# Fitting a minibinder to ribosomal protein S25e

The binder covers a patch of helices, strands and loops on 30S ribosomal protein S25e from a Thermoprotei archaeon, where tyrosines and aliphatic side chains lie among serines and positive charges.

Target sequence: MGGTKKKTISQMEKQQKLKERKEKEKAERERRKREEKEQRDRSVKMVAASEEQIKIIEQEALNNGYVTPYTVASKLNVRLSVAKILLRDAEARGVIRLVSKSPRAIIYAPAKVAVAASAK

Starting binder, 72 residues: MVEEIIEIIEYYLPEEAEELTRTARKAAKVFKSPELIIKAMIHVIKTMAEEDDFDAEDAIEELEKLLRRVRN

The predicted pose of the binder on its target:
């Protein structure tokens, strides 16, 4: 059983280095957040949900059968946080519907799929 | 088929597994195609990996293999 403990010791060293990295990352993330907020103030007007953006989201949902923040961020060239806001707005407009919502795992589907299911 | 997706998630992404497993089960109730479920989960995992800065490469590769099997 001694050999198994050797891997545990190595894992503890990895966890310690990971912890140090996370603290450095957290500090850098906060500085970056501040810098991004300054840049965001200049370009917020270009990120406002538009009818064009909503139509693009609807089309992606119809084409793929699903849409996620990753899809929207890539397609519209926006940050994931903005993509989530746009998807929420599209849902409120009735062009997509929520499939699954959790803090980090969000899936939408086209509303037409839901309408077709209820159009008995 | 959802169980195979869950097995891959639990093996490669244990810290994210609870949330991803719940998501996969909900996706399976809405999407009738196994192909569609797998594609959606790959995109969900990519989103989480980018936001939380973790390595999902192995999980995504295994899901892509599963996707190929489903098409056969």
């Amino acid at each position: 059983m001694g050999g198994t403990k050797k891997k545990t010791i190595s894992q503890m060293e990895k966890q310690q280095k990971l912890k140090e990295r996370k603290e450095k990352e957290k500090a850098e993330r906060e500085r970056r957040k501040r810098e991004e907020k300054e840049q965001r103030d200049r370009s917020v007007k270009m990120v406002a949900a538009s009818e064009e953006q909503i139509k693009i989201i609807e089309q992606e949902a119809l084409n793929n059968g699903y849409v996620t923040p990753y899809t929207v961020a890539s397609k519209l060239n926006v940050r994931l946080s903005v993509a989530k806001i746009l998807l929420r707005d599209a849902e409120a407009r009735g062009v997509i519907r929520l499939v699954s919502k959790s803090p980090r795992a969000i899936i939408y589907a086209p509303a037409k799929v839901a309408v077709a299911a209820s159009a008995k | 088929m959802v169980e195979e997706i869950i097995e891959i998630i639990e093996y490669y992404l244990p810290e994210e597994a609870e949330e991803l497993t719940r998501t996969a089960r909900k996706a399976a109730k809405v999407f009738k195609s196994p192909e569609l479920i797998i594609k959606a989960m790959i995109h969900v995992i990519k989103t989480m990996a980018e936001e939380d800065d973790f390595d999902a490469e192995d999980a995504i590769e295994e899901l892509e293999k599963l996707l190929r099997r489903v098409r056969n």

All structures and binding effects here are computed, not measured. Replacements are always in the binder, and their contact partners belong to the target. Each candidate is compared with the current lead, initially the starting binder, which stays until a candidate beats it.

## The target's Arg104 loop and Leu80

Candidate 1. Glu19 hydrogen-bonds to the target's Ser102–Ala105 loop and pairs with Arg104. Val30 touches Val99, Val44 meets Ala105 and Ile107, and Glu51 pairs with Lys84. Do E19Q, V30Q, V44M and E51F improve recognition?

Result: No, predicted recognition worsens greatly, and no reliable complex emerges. Removing two salt bridges may contribute.

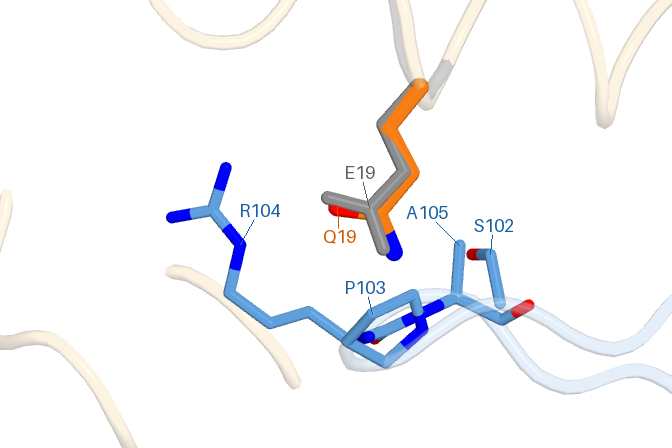
E19Q overlaid on the earlier pose by target Ser102–Ala105, with the old side chain gray, the new orange and the target blue. Throughout, dashed lines are the polar contacts of just the one model drawn; the text counts only contacts that most of the models share.

Candidate 2. Val30 touches target Val99, Lys46 touches Tyr70, Thr47 hydrogen-bonds to Tyr70's backbone, and Glu50 meets Leu80. If V30N, K46F, T47L and E50L were made, would binding suffer?

Result: Yes, predicted binding suffers. Asn30 bonds to Arg97, but Leu50 only grazes Leu80. Leu47 adds Pro69 contact while giving up a hydrogen bond, possibly a poor trade.

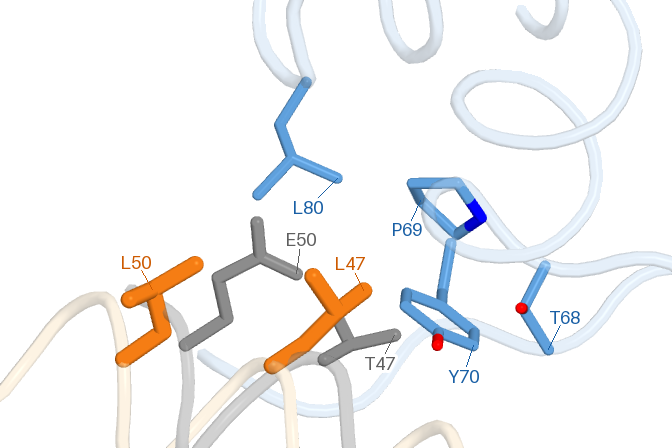
T47L and E50L near target Pro69, Tyr70 and Leu80.

Candidate 3. Lys26 touches target Ser100, and the binder's loop residue Phe31 nestles among Tyr66, Val99, Ile107 and Ala109. Glu50 and Glu51 meet Leu80, the latter also pairing with Lys84. K26R, F31L, E50Q and E51S would impair recognition: true?

Result: True, modelled recognition is impaired. Leu31 reaches only Tyr66, and Ser51 loses the salt bridge. Both losses plausibly matter.

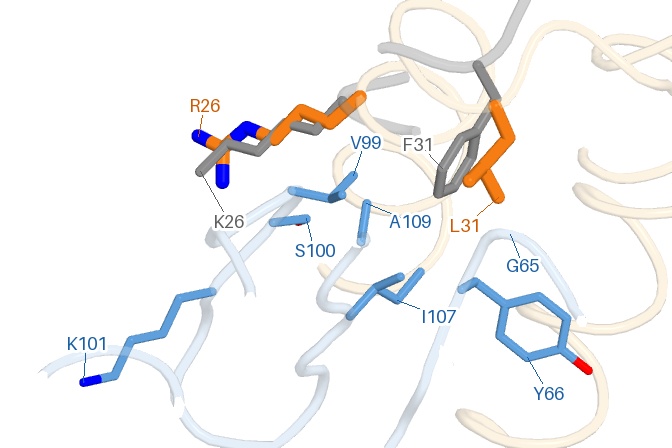
F31L and K26R near target Tyr66, Val99, Ser100 and Ile107.

Candidate 4. Glu19 grips the target loop, while Lys26, Glu50 and Glu51 meet Ser100, Leu80 and Lys84 respectively. Do E19M, K26R, E50R and E51D improve recognition?

Result: No, predicted recognition worsens. Asp51 keeps the Lys84 pairing, but Met19 merely rests against the loop. Binder Glu16 now pairs with Arg104, apparently without making up for the lost hydrogen bonds.

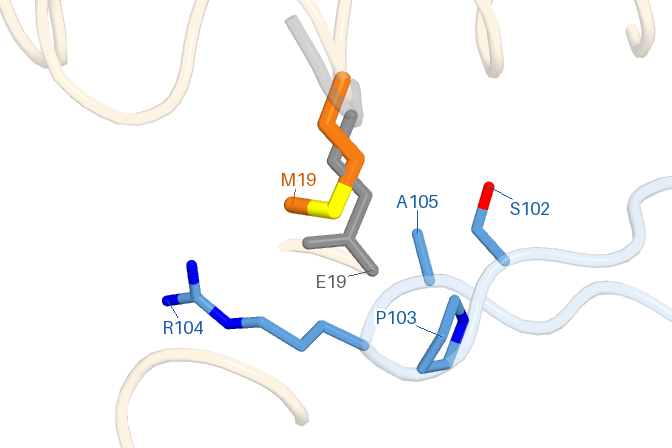
E19M beside target Ser102–Ala105.

Candidate 5. Glu19 and Met48 contact target Arg104, Thr23 meets Ala105 and Ile107, and Lys39 lies against Tyr66. With E19Y, T23N, K39L and M48Y, would binding suffer?

Result: Yes, predicted binding suffers badly, with no dependable placement. Two new rings may crowd Arg104, which also loses an acidic partner.

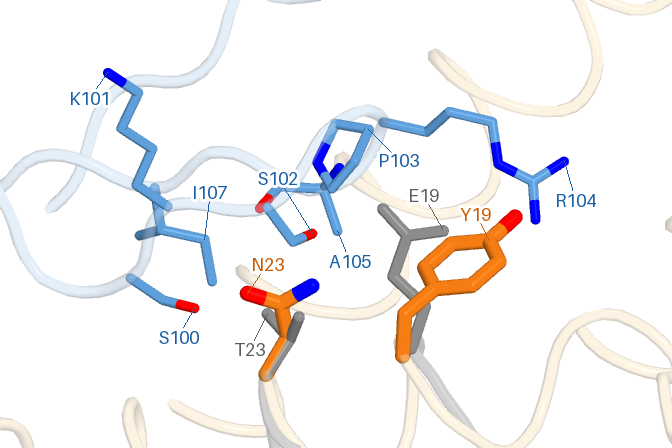
E19Y and T23N overlaid on the earlier pose by target Ser102, Arg104 and Ile107.

## The target's tyrosines and neighbouring strands

Candidate 6. Val30 touches target Val99. On binder helix 3, His43 hydrogen-bonds to Tyr66 and Thr71, Val44 meets Ala105 and Ile107, and Thr47 bonds to Tyr70's backbone. V30Y, H43D, V44T and T47Q would impair recognition: true?

Result: Not true; predicted recognition improves, and all four enter the current lead. Tyr30 spans Arg97, Val99 and Ala109, Asp43 keeps both hydrogen bonds, and Thr44 retains only Ala105. Gln47 lies against Pro69, Tyr70 and Leu80 and bonds to Arg104's backbone. Longer reach at 30 and 47 may help, though no replacement is tested alone.

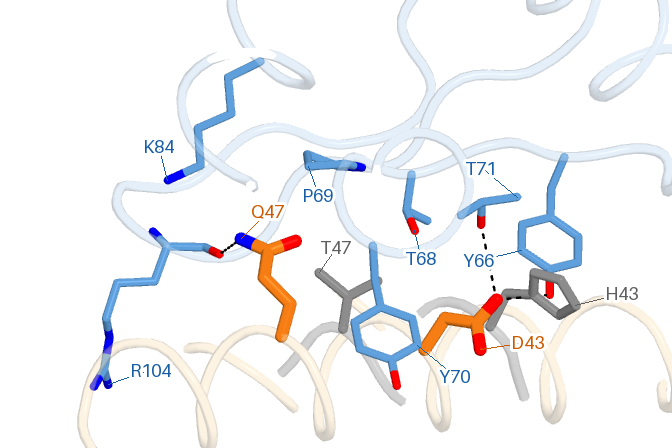
H43D and T47Q among target Tyr66, Tyr70, Thr71 and Arg104.

Candidate 7. Lys26 touches target Ser100, Phe31 fills the hydrophobic patch by Tyr66, Thr44 meets Ala105, and Met48 meets Arg104. Do K26R, F31N, T44W and M48A improve recognition?

Result: No, computed recognition worsens sharply, leaving the binder's position uncertain. Asparagine probably underfills the patch, and tryptophan may not fit at 44.

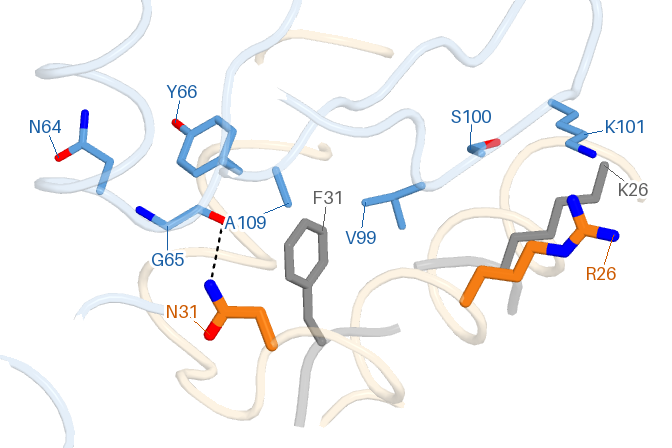
F31N and K26R near target Tyr66, Val99 and Ser100.

Candidate 8. On helix 2, Glu15 has no lasting contact and Lys26 touches target Ser100. On helix 3, Leu36 meets Gly65 and Lys39 meets Tyr66. With E15H, K26D, L36T and K39M, would binding suffer?

Result: No, predicted binding actually improves, and all four join the current lead. Asp26 hydrogen-bonds to Ser100. Thr36 and Met39 touch Tyr66, with Met39's backbone also bonding to it, while His15 stays unengaged. The added hydrogen bonds may help, as may removing two lysines facing a positively charged target.

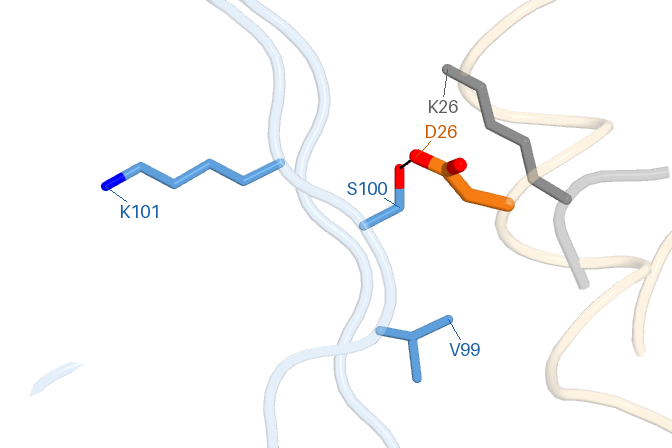
K26D beside target Val99, Ser100 and Lys101.

Candidate 9. Met39, Ala40 and Asp43 surround target Tyr66, while Glu50 pairs with target Arg40. M39K, A40G, D43I and E50L would impair recognition: true?

Result: True, predicted recognition is severely impaired. Lys39 and Ile43 touch Tyr66 without hydrogen bonds, Gly40 scarcely reaches it, and Leu50 loses the salt bridge. Packing alone seems unable to replace these polar links.

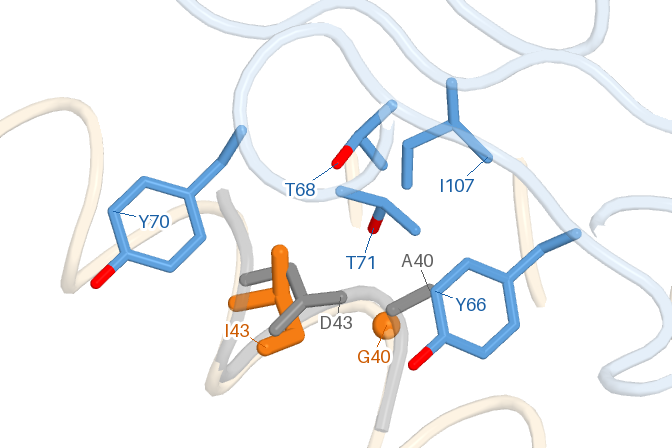
D43I and A40G near target Tyr66, Thr71 and Ile107.

Candidate 10. His15 is unengaged, Thr23 meets target Ala105 and Ile107, Ala40 meets Tyr66 and Ile107, and Met48 touches Arg104. Do H15Y, T23M, A40L and M48A improve recognition?

Result: No, modelled recognition worsens greatly. Met23 touches more of the target, but Glu19 loses its Ala105 bond, Phe31 leaves Ile107, and Ala48 hardly reaches Arg104. Bulk at 23 and 40 may displace neighbouring contacts.

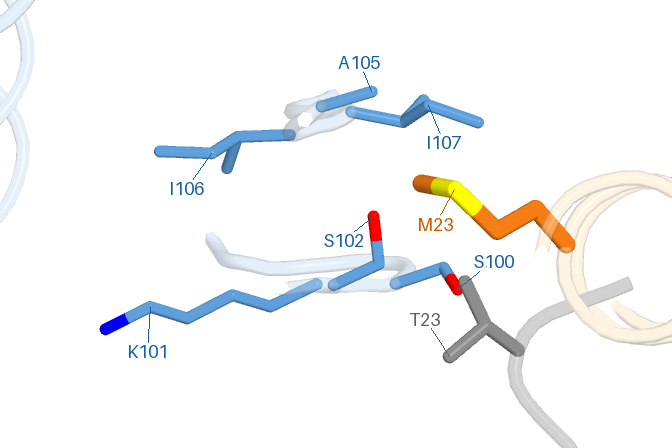
T23M near target Ser100–Ser102 and Ala105–Ile107.

Candidate 11. Glu19 grips the target loop, Ala27 skims Val99 and Ile107, Asp43 bonds to Tyr66 and Thr71, and Glu51 pairs with Lys84. With E19W, A27Y, D43M and E51Y, would binding suffer?

Result: Yes, predicted binding suffers heavily, and no trustworthy arrangement appears. Losing three acids while adding large rings probably spoils both charge matching and fit.

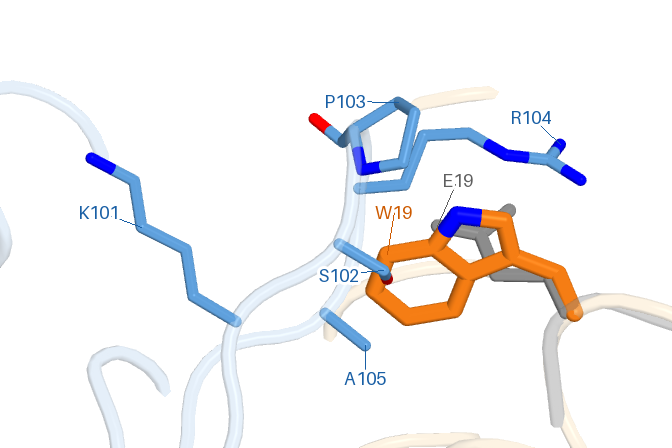
E19W overlaid on the earlier pose by target Lys101–Ala105.

Candidate 12. Ala40 and Asp43 contact target Tyr66, Lys46 touches Tyr70, and Glu57 on helix 4 pairs with target Arg29. A40D, D43W, K46Q and E57P would impair recognition: true?

Result: True, predicted recognition falls steeply, with no convincing complex. Asp40 may bury a charge, Trp43 may clash, and proline tends to disrupt helices.

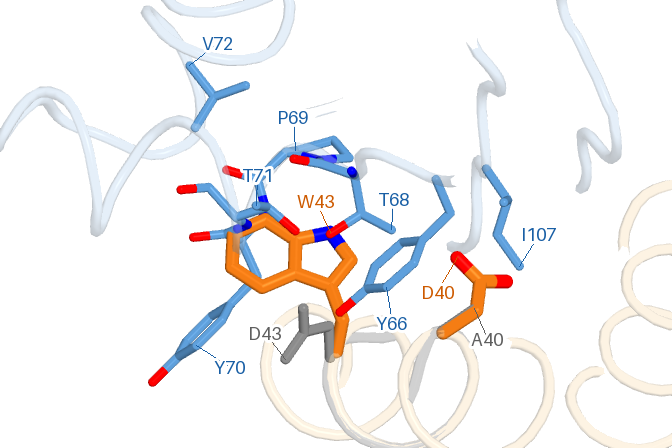
D43W and A40D overlaid on the earlier pose by target Tyr66, Thr71 and Ile107.

## Across binder helices 2 to 4

Candidate 13. His15 is unengaged, Tyr30 covers target Arg97, Val99 and Ala109, Thr36 touches Tyr66, and Gln47 bonds to Arg104's backbone. Do H15E, Y30V, T36Q and Q47T improve recognition?

Result: No, computed recognition is far poorer. Gln36 bonds to Asn64's backbone, but Val30 misses Ala109, and Thr47 misses Arg104 and Tyr70. Shorter reach may be responsible, along with the lost bonds from Asp26 to Ser100 and Met39 to Tyr66.

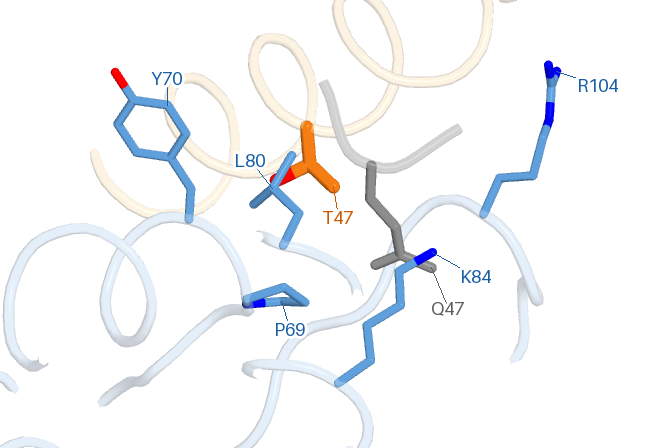
Q47T among target Pro69, Tyr70, Leu80 and Arg104.

Candidate 14. Glu19 and Glu50 pair with target Arg104 and Arg40 respectively, Asp26 bonds to Ser100, and Phe31 fills the hydrophobic patch. With E19Q, D26S, F31Y and E50A, would binding suffer?

Result: Yes, predicted binding suffers greatly. Gln19 keeps some hydrogen bonds, but both salt bridges and the Ser100 bond disappear. Tyr31 bonds to Gly65's backbone and leaves Val99, Ile107 and Ala109, suggesting that its hydroxyl redirects the ring.

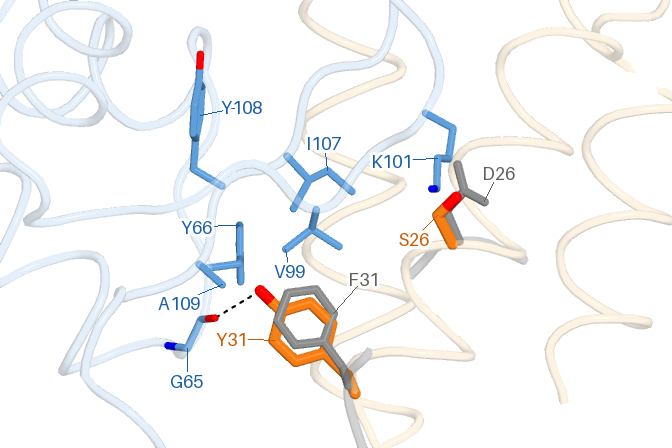
F31Y and D26S near target Gly65, Tyr66, Val99 and Lys101.

Candidate 15. Phe31, Thr36 and Met39 all touch target Tyr66, and Glu50 pairs with target Arg40. F31L, T36Q, M39Y and E50M would impair recognition: true?

Result: True, modelled recognition declines. Leu31 again reaches only Tyr66, Gln36 bonds to Asn64, Tyr39 lacks the backbone bond, and Met50 shifts to Tyr70. Reduced strand coverage and the missing salt bridge are plausible causes.

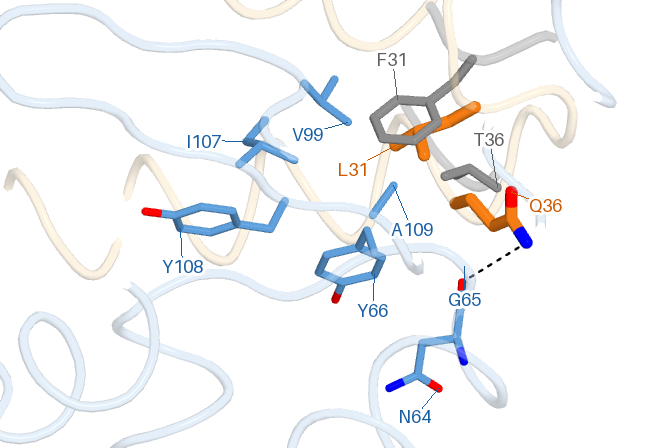
F31L and T36Q near target Asn64, Tyr66 and Val99.

Candidate 16. Glu19 and Glu57 pair with target Arg104 and Arg29 respectively, while Thr36 and Asp43 contact Tyr66. Do E19R, T36E, D43R and E57Q improve recognition?

Result: No, predicted recognition worsens drastically, and the binder cannot be placed reliably. The new arginines are probably repelled by this basic surface.

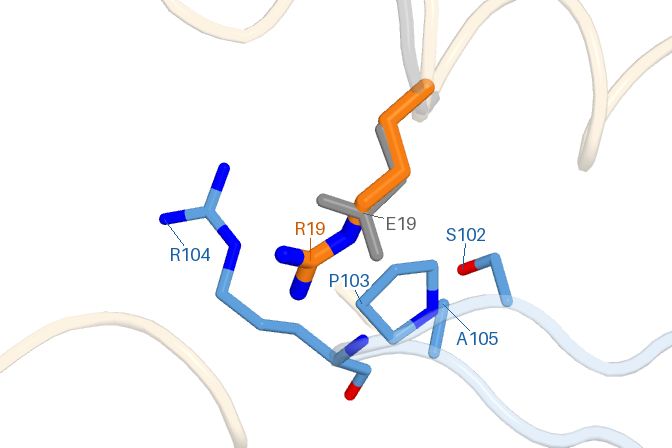
E19R overlaid on the earlier pose by target Ser102–Ala105.

Candidate 17. Thr23 meets target Ala105 and Ile107, Asp43 bonds to Tyr66 and Thr71, and Glu50 and Glu57 pair with target Arg40 and Arg29. With T23W, D43L, E50Y and E57Q, would binding suffer?

Result: Yes, predicted binding suffers severely. Trp23 gains no partners, Leu43 touches Tyr66 and Tyr70 without hydrogen bonds, both salt bridges vanish, and Met39 leaves Tyr66. The polar losses likely contribute.

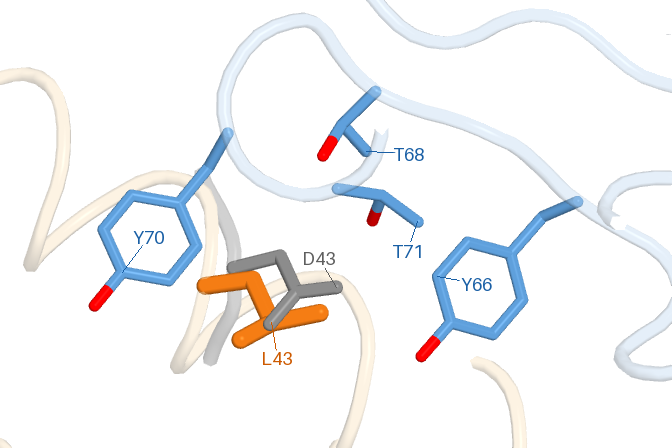
D43L among target Tyr66, Thr68, Tyr70 and Thr71.

## The whole interface

Candidate 8 is the best overall, predicted to bind far better than the starting design and with a confidently modelled interface. It carries E15H, K26D, V30Y, L36T, K39M, H43D, V44T and T47Q.

Final sequence: MVEEIIEIIEYYLPHEAEELTRTARDAAKYFKSPETIIMAMIDTIKQMAEEDDFDAEDAIEELEKLLRRVRN

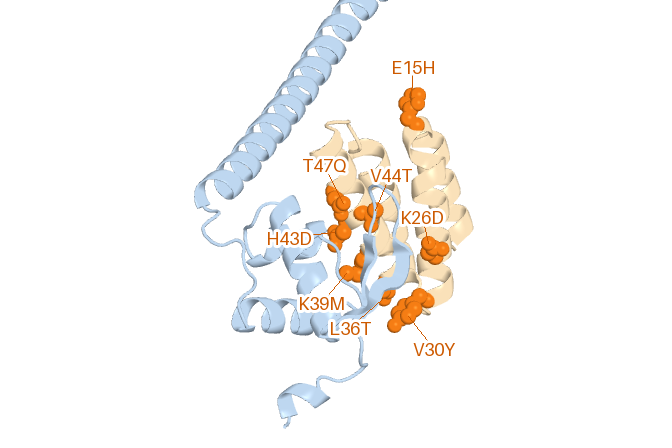
The final complex, with the target pale blue, the binder pale orange and side chains changed from the start as orange spheres.

Because replacements come in groups, preferences at single positions are inferences. The predictions favor a binder with Glu19 against the target's Arg104 loop, Phe31 and Tyr30 over the hydrophobic strands, and Thr36 and Met39 beside Tyr66. They favor hydrogen-bonding side chains at 26, 43 and 47: aspartate toward Ser100, aspartate toward Tyr66 and Thr71, and glutamine toward Arg104's backbone. Acids at binder positions 50, 51, 52 and 57 complement the target's positive charges.

The predictions also favor keeping binder positions 23, 27, 40 and 44 compact. They argue against removing the charge at 19, putting hydrophobic or positive side chains at 43, or exchanging Phe31, even for leucine or tyrosine.